Mutating an antibody Fv against a thermonuclease family protein

The starting design was an antibody Fv modelled against a thermonuclease family protein from Rhodospirillales, where it sat across a helix and an adjoining arginine-rich stretch. All structures and effects described here came from computation, not experiment.

Target sequence: MRRVALLLLVIALPARAESLSGPARVIGGDRLEVAGRTLRLAGIDAPEPGQRCTRDGREYSCGRIAATALMDLTAGVTVACEILGAGDPAPARCRLPDGYDLSEGMVYTGWALAFPREDNPLLAQETIARERRHGLWRGRFVPPWKWRQTRAQERR

Starting design: VH: EVQLVESGGGLVQPGGSLRLSCAASGFTINIDSMHWVRQAPGKGLEWVASISVSADLTYYADSVKGRFTISADTSKNTAYLQMNSLRAEDTAVYYCARNPYFINDLVVYALDYWGQGTLVTVSS VL: DIQMTQSPSSLSASVGDRVTITCRASQDIYDDLAWYQQKPGKAPKLLIYSATNLQSGVPSRFSGSRSGTDFTLTISSLQPEDFATYYCQQGYSDPPLWTFGQGTKVEIK

In silico complex, binder last:
């Protein structure tokens, strides 16, 4: 007669990445909805939907173009996403059917920056985009994380 | 404190070789690009080569392409310029310099820190 | 190659003078232009980046401006320590084959 009530669950189940698959609904250059879940592409930071940049002395809607770039990458295909953590939007690694990483694609085309900046393997792809003047790198822009920080002050 | 220190210059005969070193401190050469710029005696500045270590990309001026090789060793935080088939017109002070990705959150295509230079003399 | 043409090649001025140095690009380089100061026997020092931005630690008497492909470095009140040669540099080339102007030597009377 005695309970083994002291059996603590010592072994936490390994945190396996949940997988989602389906068409993408693009919300921004680093955010999409797949299978009813709002996801943030891991390892990057894209211009915010309302963010504007300059090129050739002219302002343009770089946030809208970054979203269009992600739409172009995902058009007509099933996207497979591995959920990497909690949150809404949840961080995810998303791939095309041929295995191409969407975060890598957004950085290489110059429509997102590698973020965070420390120990990020996408910095190599970003450097290529910068040196070849892809996307944002053909003009001037404020990094998206800085733009978010200074947004209110620009509206004096 | 950012510092760049060149070494390896000297006197060499035409057709000879030298390897220049640029030891960096106060920053990591992994992200920022590293450049070599030379200045012949009494002349202006001439861009020579660059390396972007994180992307493994190198570029060369036409005057040195095929003869010079830029490289880096991130474990030593050091960039190198291997100079082969040296000619009299390669005689110059060679500076290494850094192009930072950003200054004050703006993309920059300029050289914000320079070493003191090392003299290369190519003469028979 | 993008050619950078500086003028004048040299000038003499007195302490307190306003000095203007011009650099013209052979094609549009937008604001990808830097200015450097070099004193005899020393390495160049960055003064201005992106055509108009003053580098940290550079005195406020230095300023840069752009009009199309013409770029100007201005020293509002020349000081004795400003005796040097000044270079412009374009950073627009792709791949990055950067070029310098030929230099402007500023002599103080």

Residues are numbered sequentially along each chain. In CDR-H3, heavy-chain Y101 lay against target E126, T127, R130 and W137, while heavy-chain N99 hydrogen-bonded to target R130. CDR-H2 met target T127 and E131. Light-chain D31 and D32 formed salt bridges with target R140, and D32 also paired with target R133.

The first candidate, heavy-chain D32H/S52I, was predicted to lose strength against the starting design. D32 had made no steady contact, whereas S52 had given target E131 a hydrogen bond that an isoleucine side chain cannot supply. The variant could not be placed reliably on the target, so the cause remained uncertain.

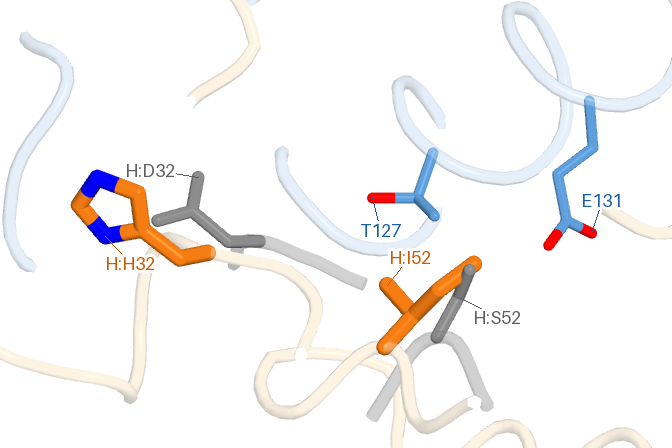
Heavy-chain D32H/S52I near target T127 and E131, with old side chains in gray, new ones in orange and target residues in blue. Each close-up shows one of several predicted models, with close polar atoms joined by dashes; some don't hold up in repeat predictions, and the text doesn't count them.

For light-chain G91Y, the computed verdict was improved binding, and it became the running best. This CDR-L3 position kept its backbone hydrogen bond to target R133, and the ring added no contact. Elsewhere, heavy-chain Y109 gained a hydrogen bond to the backbone of target R130, while light-chain D32 and D94 lost contacts with target R133 and R132, respectively. The benefit may have been indirect.

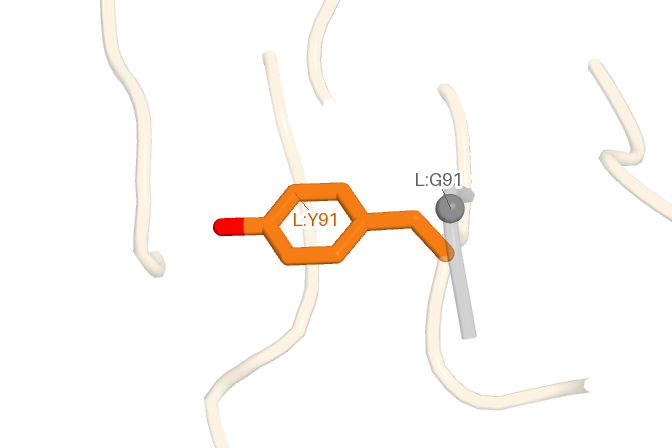
Light-chain G91Y, with no target residue near enough to show.

Light-chain Y30E looked like a step backward in the prediction. Like the tyrosine, the CDR-L1 glutamate lay against target D56, and it added a salt bridge to target R138. However, both it and light-chain D28 now held negative charge near target D56, a repulsion that may have outweighed the salt bridges gained here and elsewhere.

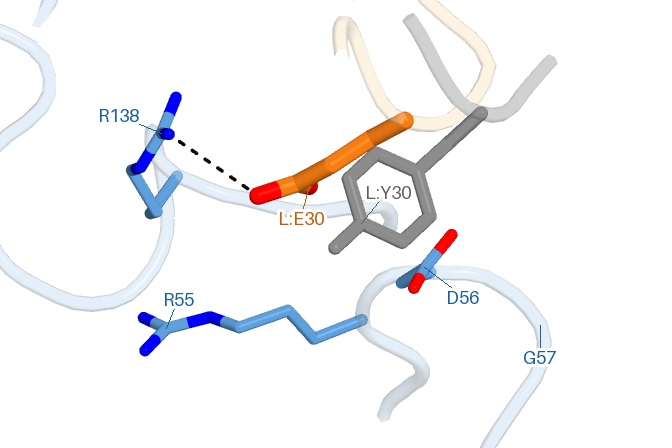
Light-chain Y30E with target R55, D56, G57 and R138.

The modelled outcome of heavy-chain I103L/V107P was better engagement of the target, and both mutations were carried forward. Position 103 made no lasting contact before or after. P107 kept the valine's contacts with target W137 and F141 and also reached R140. Heavy-chain Y101 gained hydrogen bonds to target E126 and R130, although heavy-chain D105 lost its salt bridge to target K146. Proline may have stiffened CDR-H3 usefully, but neither mutation was tested alone.

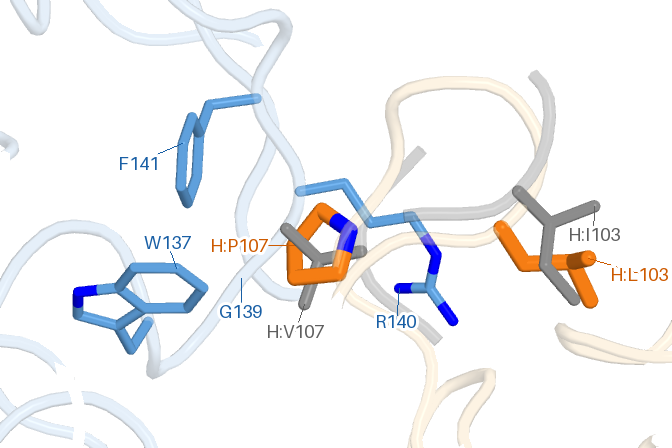
Heavy-chain I103L/V107P with target W137, G139, R140 and F141.

With heavy-chain F102M and light-chain Y30R, the binder was expected to bind much less tightly. F102 had rested on target W137, F141 and P143, and methionine missed the tryptophan. R30 formed a salt bridge with target D56, but light-chain D31 and heavy-chain P107 lost their hold on target R140. Either mutation could have been responsible.

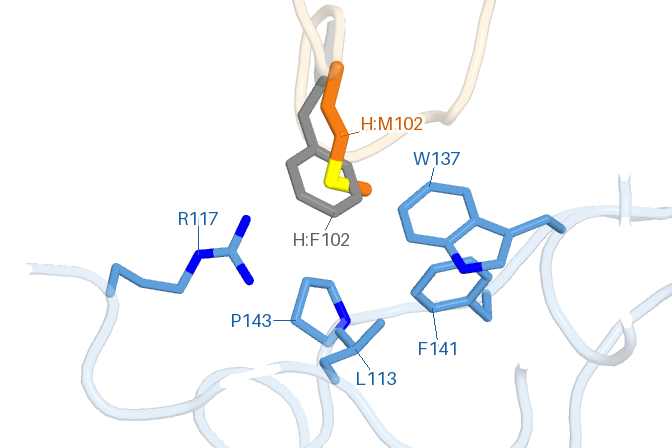
Heavy-chain F102M with target W137, F141 and P143.

The interaction made by the heavy-chain S52F variant lost predicted strength against the running best. Serine had touched target E131, and phenylalanine covered T127 as well, but the backbone hydrogen bond from heavy-chain P100 to target R130 disappeared. The bulky ring may have disturbed the fit along the helix.

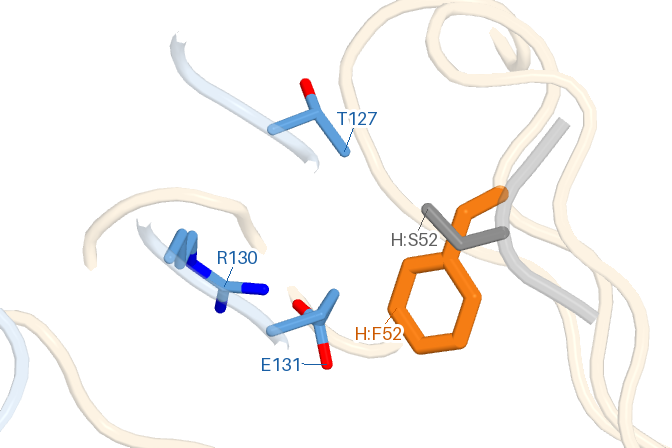
Heavy-chain S52F with target T127, R130 and E131.

The computed verdict on heavy-chain N99E with light-chain Y91S was improved binding, making this the running best. E99 replaced a hydrogen bond to target R130 with a salt bridge, a natural match for arginine. S91 preserved the backbone bond to target R133, which evidently needed no ring. Light-chain Y30 also gained a hydrogen bond to target R138. The new charge pair was a plausible contributor, though its effect was not isolated.

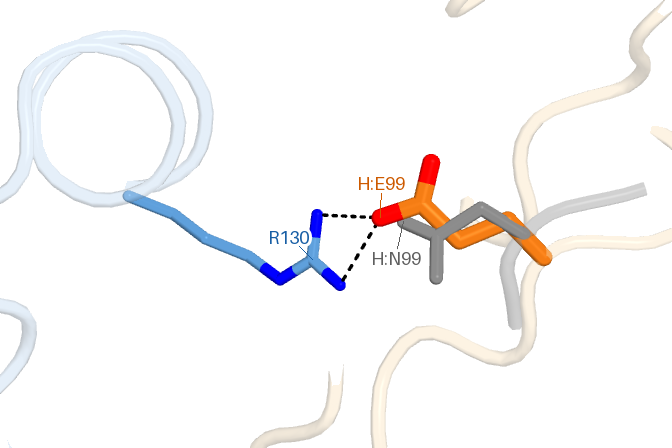
Heavy-chain N99E with target R130.

Heavy-chain Y101E/F102Y looked like a large step backward in the model, which found no dependable placement for it. Y101 had hydrogen-bonded to target E126 and T127, and F102 had covered the hydrophobic patch around target W137. Losing a ring and putting an acid near target E126 was probably costly, although the added hydroxyl at heavy-chain position 102 could also have mattered.

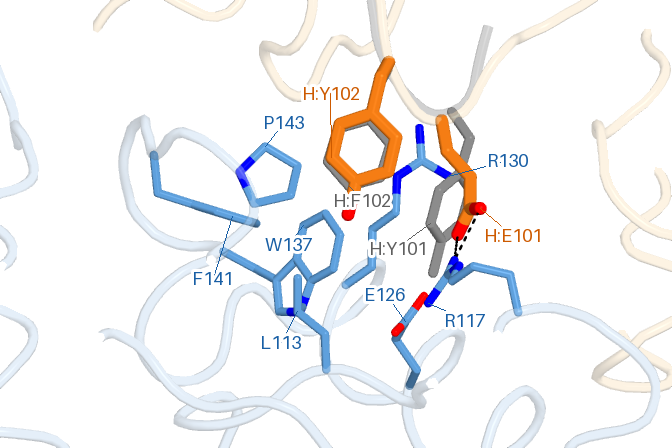
Heavy-chain Y101E/F102Y with target E126, R130, W137, F141 and P143.

The predicted outcome of heavy-chain F102V was a large loss of engagement. Where phenylalanine had spanned target W137, F141 and P143, valine only grazed W137, and heavy-chain P107 came away from target R140. This single mutation suggested that hydrophobic character was insufficient without the ring's reach and flat face.

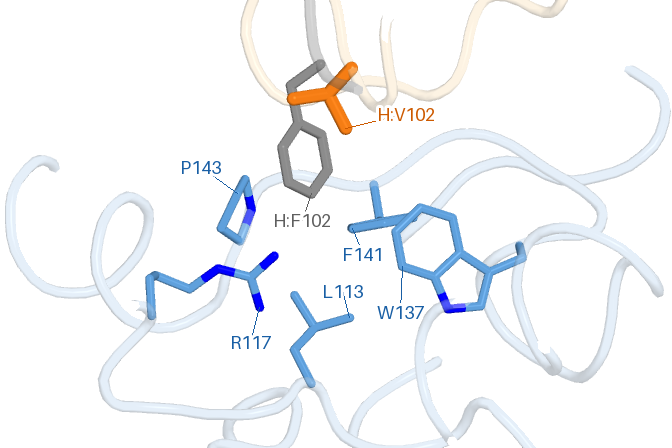
Heavy-chain F102V with target W137, F141 and P143.

With heavy-chain Y101S/Y109I, the binder was expected to bind far less tightly. Both tyrosines had lain against target R130, and Y109 also against target R133. Aromatic faces suit the flat charged group of arginine, so their removal was a likely cause, but no reliable structure emerged to show it.

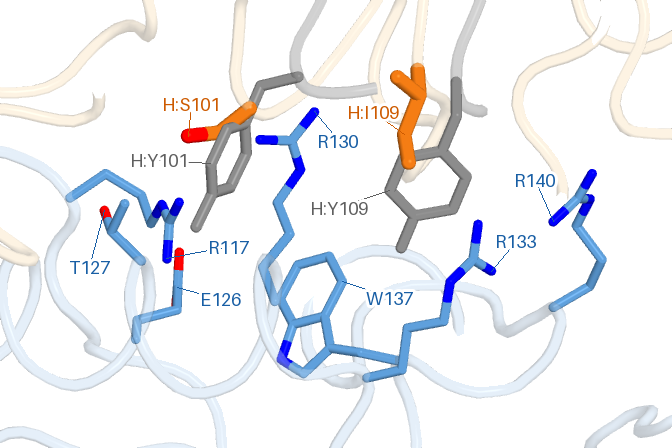
Heavy-chain Y101S/Y109I with target E126, T127, R130, R133 and W137.

The candidate combining heavy-chain D105P and light-chain S50Y lost much predicted strength against the running best. D105 had been paired with target K146 again, whereas proline merely brushed that region. In CDR-L2, S50 had hydrogen-bonded to target R140, and tyrosine engaged both R140 and the backbone of G139. Those contacts apparently could not offset the lost salt bridge and the loosening of heavy-chain Y101 and P107.

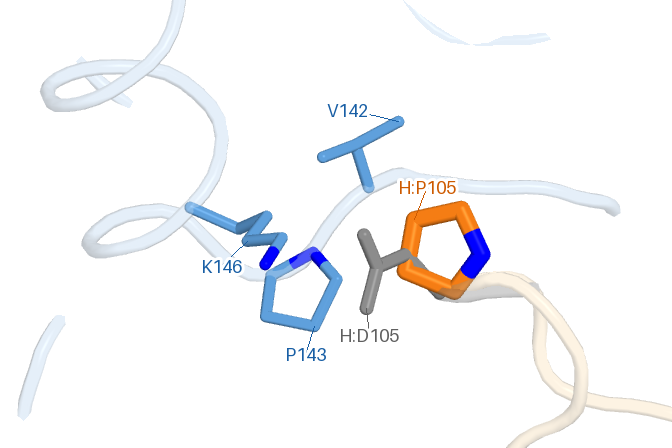
Heavy-chain D105P with target V142, P143 and K146.

For heavy-chain Y101E/Y109D, the computed verdict was sharply worsened binding. The rings that had rested on target R130 and R133 gave way to acids, and the new contacts could not be modelled with confidence. Opposite charge alone seemed a poor substitute for aromatic packing.

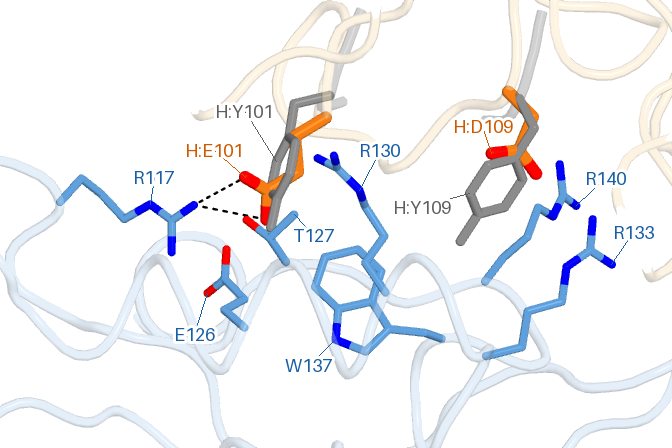
Heavy-chain Y101E/Y109D with target E126, R130, R133, W137 and R140.

Heavy-chain P100I with light-chain D32G looked like a major setback in the prediction. P100 had made a backbone hydrogen bond to target R130, which isoleucine scarcely reached. Glycine gave up the salt bridges from D32 to target R133 and R140. Both mutations removed contacts with arginines, and their shares of the loss could not be separated.

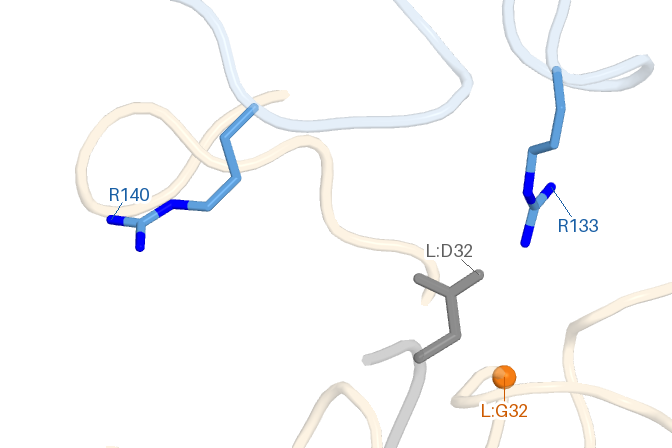
Light-chain D32G with target R133 and R140.

The modelled outcome of light-chain Y30E, tried again on the current running best, was an improvement, and it was kept. The tyrosine had contacted target D56 and R138. Glutamate still sat near the like charge of D56, but this time paired with target R55, while CDR-H2 gained contacts with target I128 and E131. The mutations adopted since the earlier attempt may have favored this different pairing, which could explain the reversal.

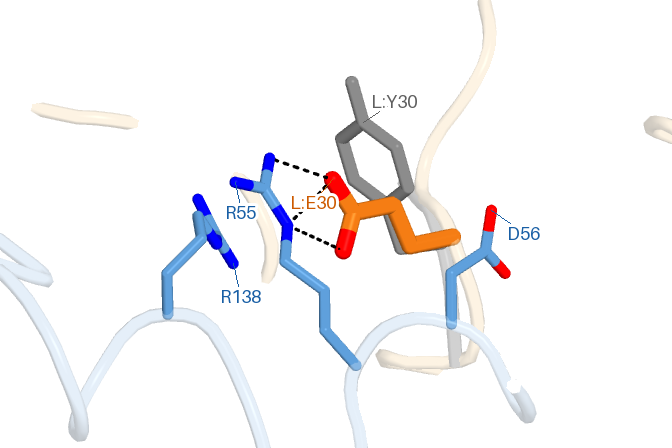
Light-chain Y30E with target R55, D56 and R138.

With heavy-chain Y59L and light-chain D32Y, the binder was expected to bind less tightly. Y59 had only skimmed target E131 and R132, and leucine made no stable contact. D32 had by now bridged target R133, R138 and R140. Tyrosine leaned on R133 and hydrogen-bonded to the backbone of R138 but lacked the charge, plausibly the greater cost.

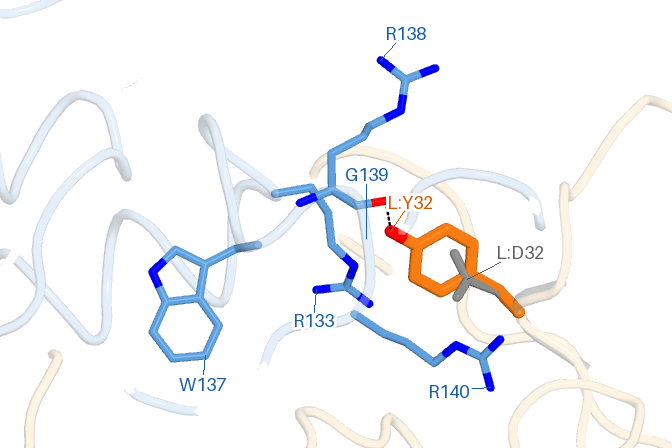
Light-chain D32Y with target R133, R138 and R140.

The light-chain Y92F variant roughly kept the predicted strength of the running best and was not adopted. Either ring lay against target R138, suggesting that the hydroxyl contributed little.

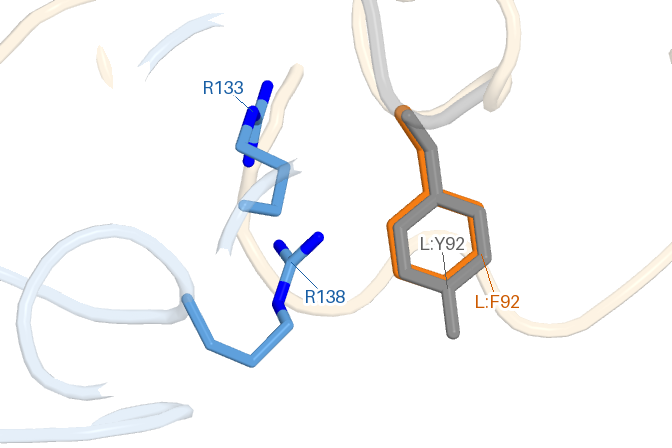
Light-chain Y92F with target R133 and R138.

The computed verdict on light-chain D31Y/Y92W was worsened binding. Y31 traded a salt bridge to target R140 for packing against target D56 and G57. W92 made only glancing contact with target R133 and R138, where tyrosine had rested on R138, and CDR-H2 lost some packing on the helix. Either the missing charge or the added bulk could have contributed.

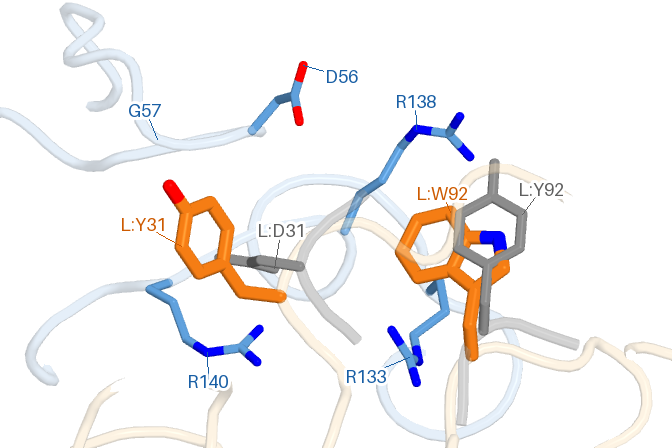
Light-chain D31Y/Y92W with target D56, G57, R133, R138 and R140.

The best design overall carried heavy-chain N99E/I103L/V107P and light-chain Y30E/G91S, and was predicted to bind far better than the starting design, with a confidently modelled interface.

Final design: VH: EVQLVESGGGLVQPGGSLRLSCAASGFTINIDSMHWVRQAPGKGLEWVASISVSADLTYYADSVKGRFTISADTSKNTAYLQMNSLRAEDTAVYYCAREPYFLNDLPVYALDYWGQGTLVTVSS VL: DIQMTQSPSSLSASVGDRVTITCRASQDIEDDLAWYQQKPGKAPKLLIYSATNLQSGVPSRFSGSRSGTDFTLTISSLQPEDFATYYCQQSYSDPPLWTFGQGTKVEIK

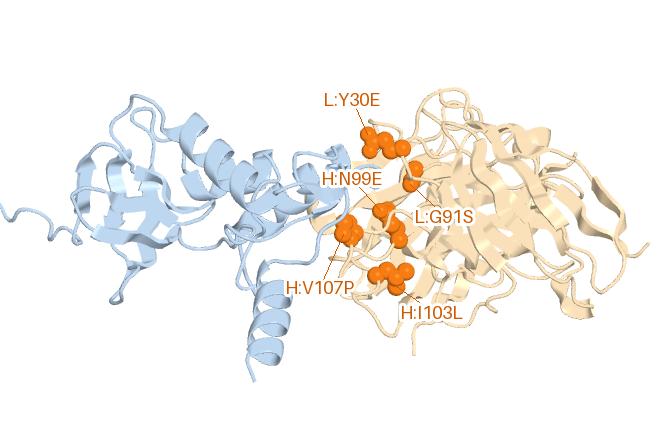
The whole final complex, with the target in pale blue, the binder in pale orange and side chains that differ from the start as orange spheres.

The predictions favored an aromatic center in CDR-H3, with heavy-chain Y101 on the target helix, F102 over target W137, F141 and P143, and heavy-chain Y109 against target R130, R133 and R140. Proline at heavy-chain position 107 fitted alongside. Around this center they favored acids facing basic residues: heavy-chain E99 and D105 at target R130 and K146, light-chain D31 and D32 at the arginine-rich stretch and, depending on the other mutations present, light-chain E30 at target R55. Light-chain position 92 accepted tyrosine or phenylalanine. The predictions disfavored shrinking heavy-chain F102 or adding bulk at heavy-chain S52 and, on the evidence of paired mutations, replacing the central tyrosines, even with acids, or removing the aspartates that formed salt bridges.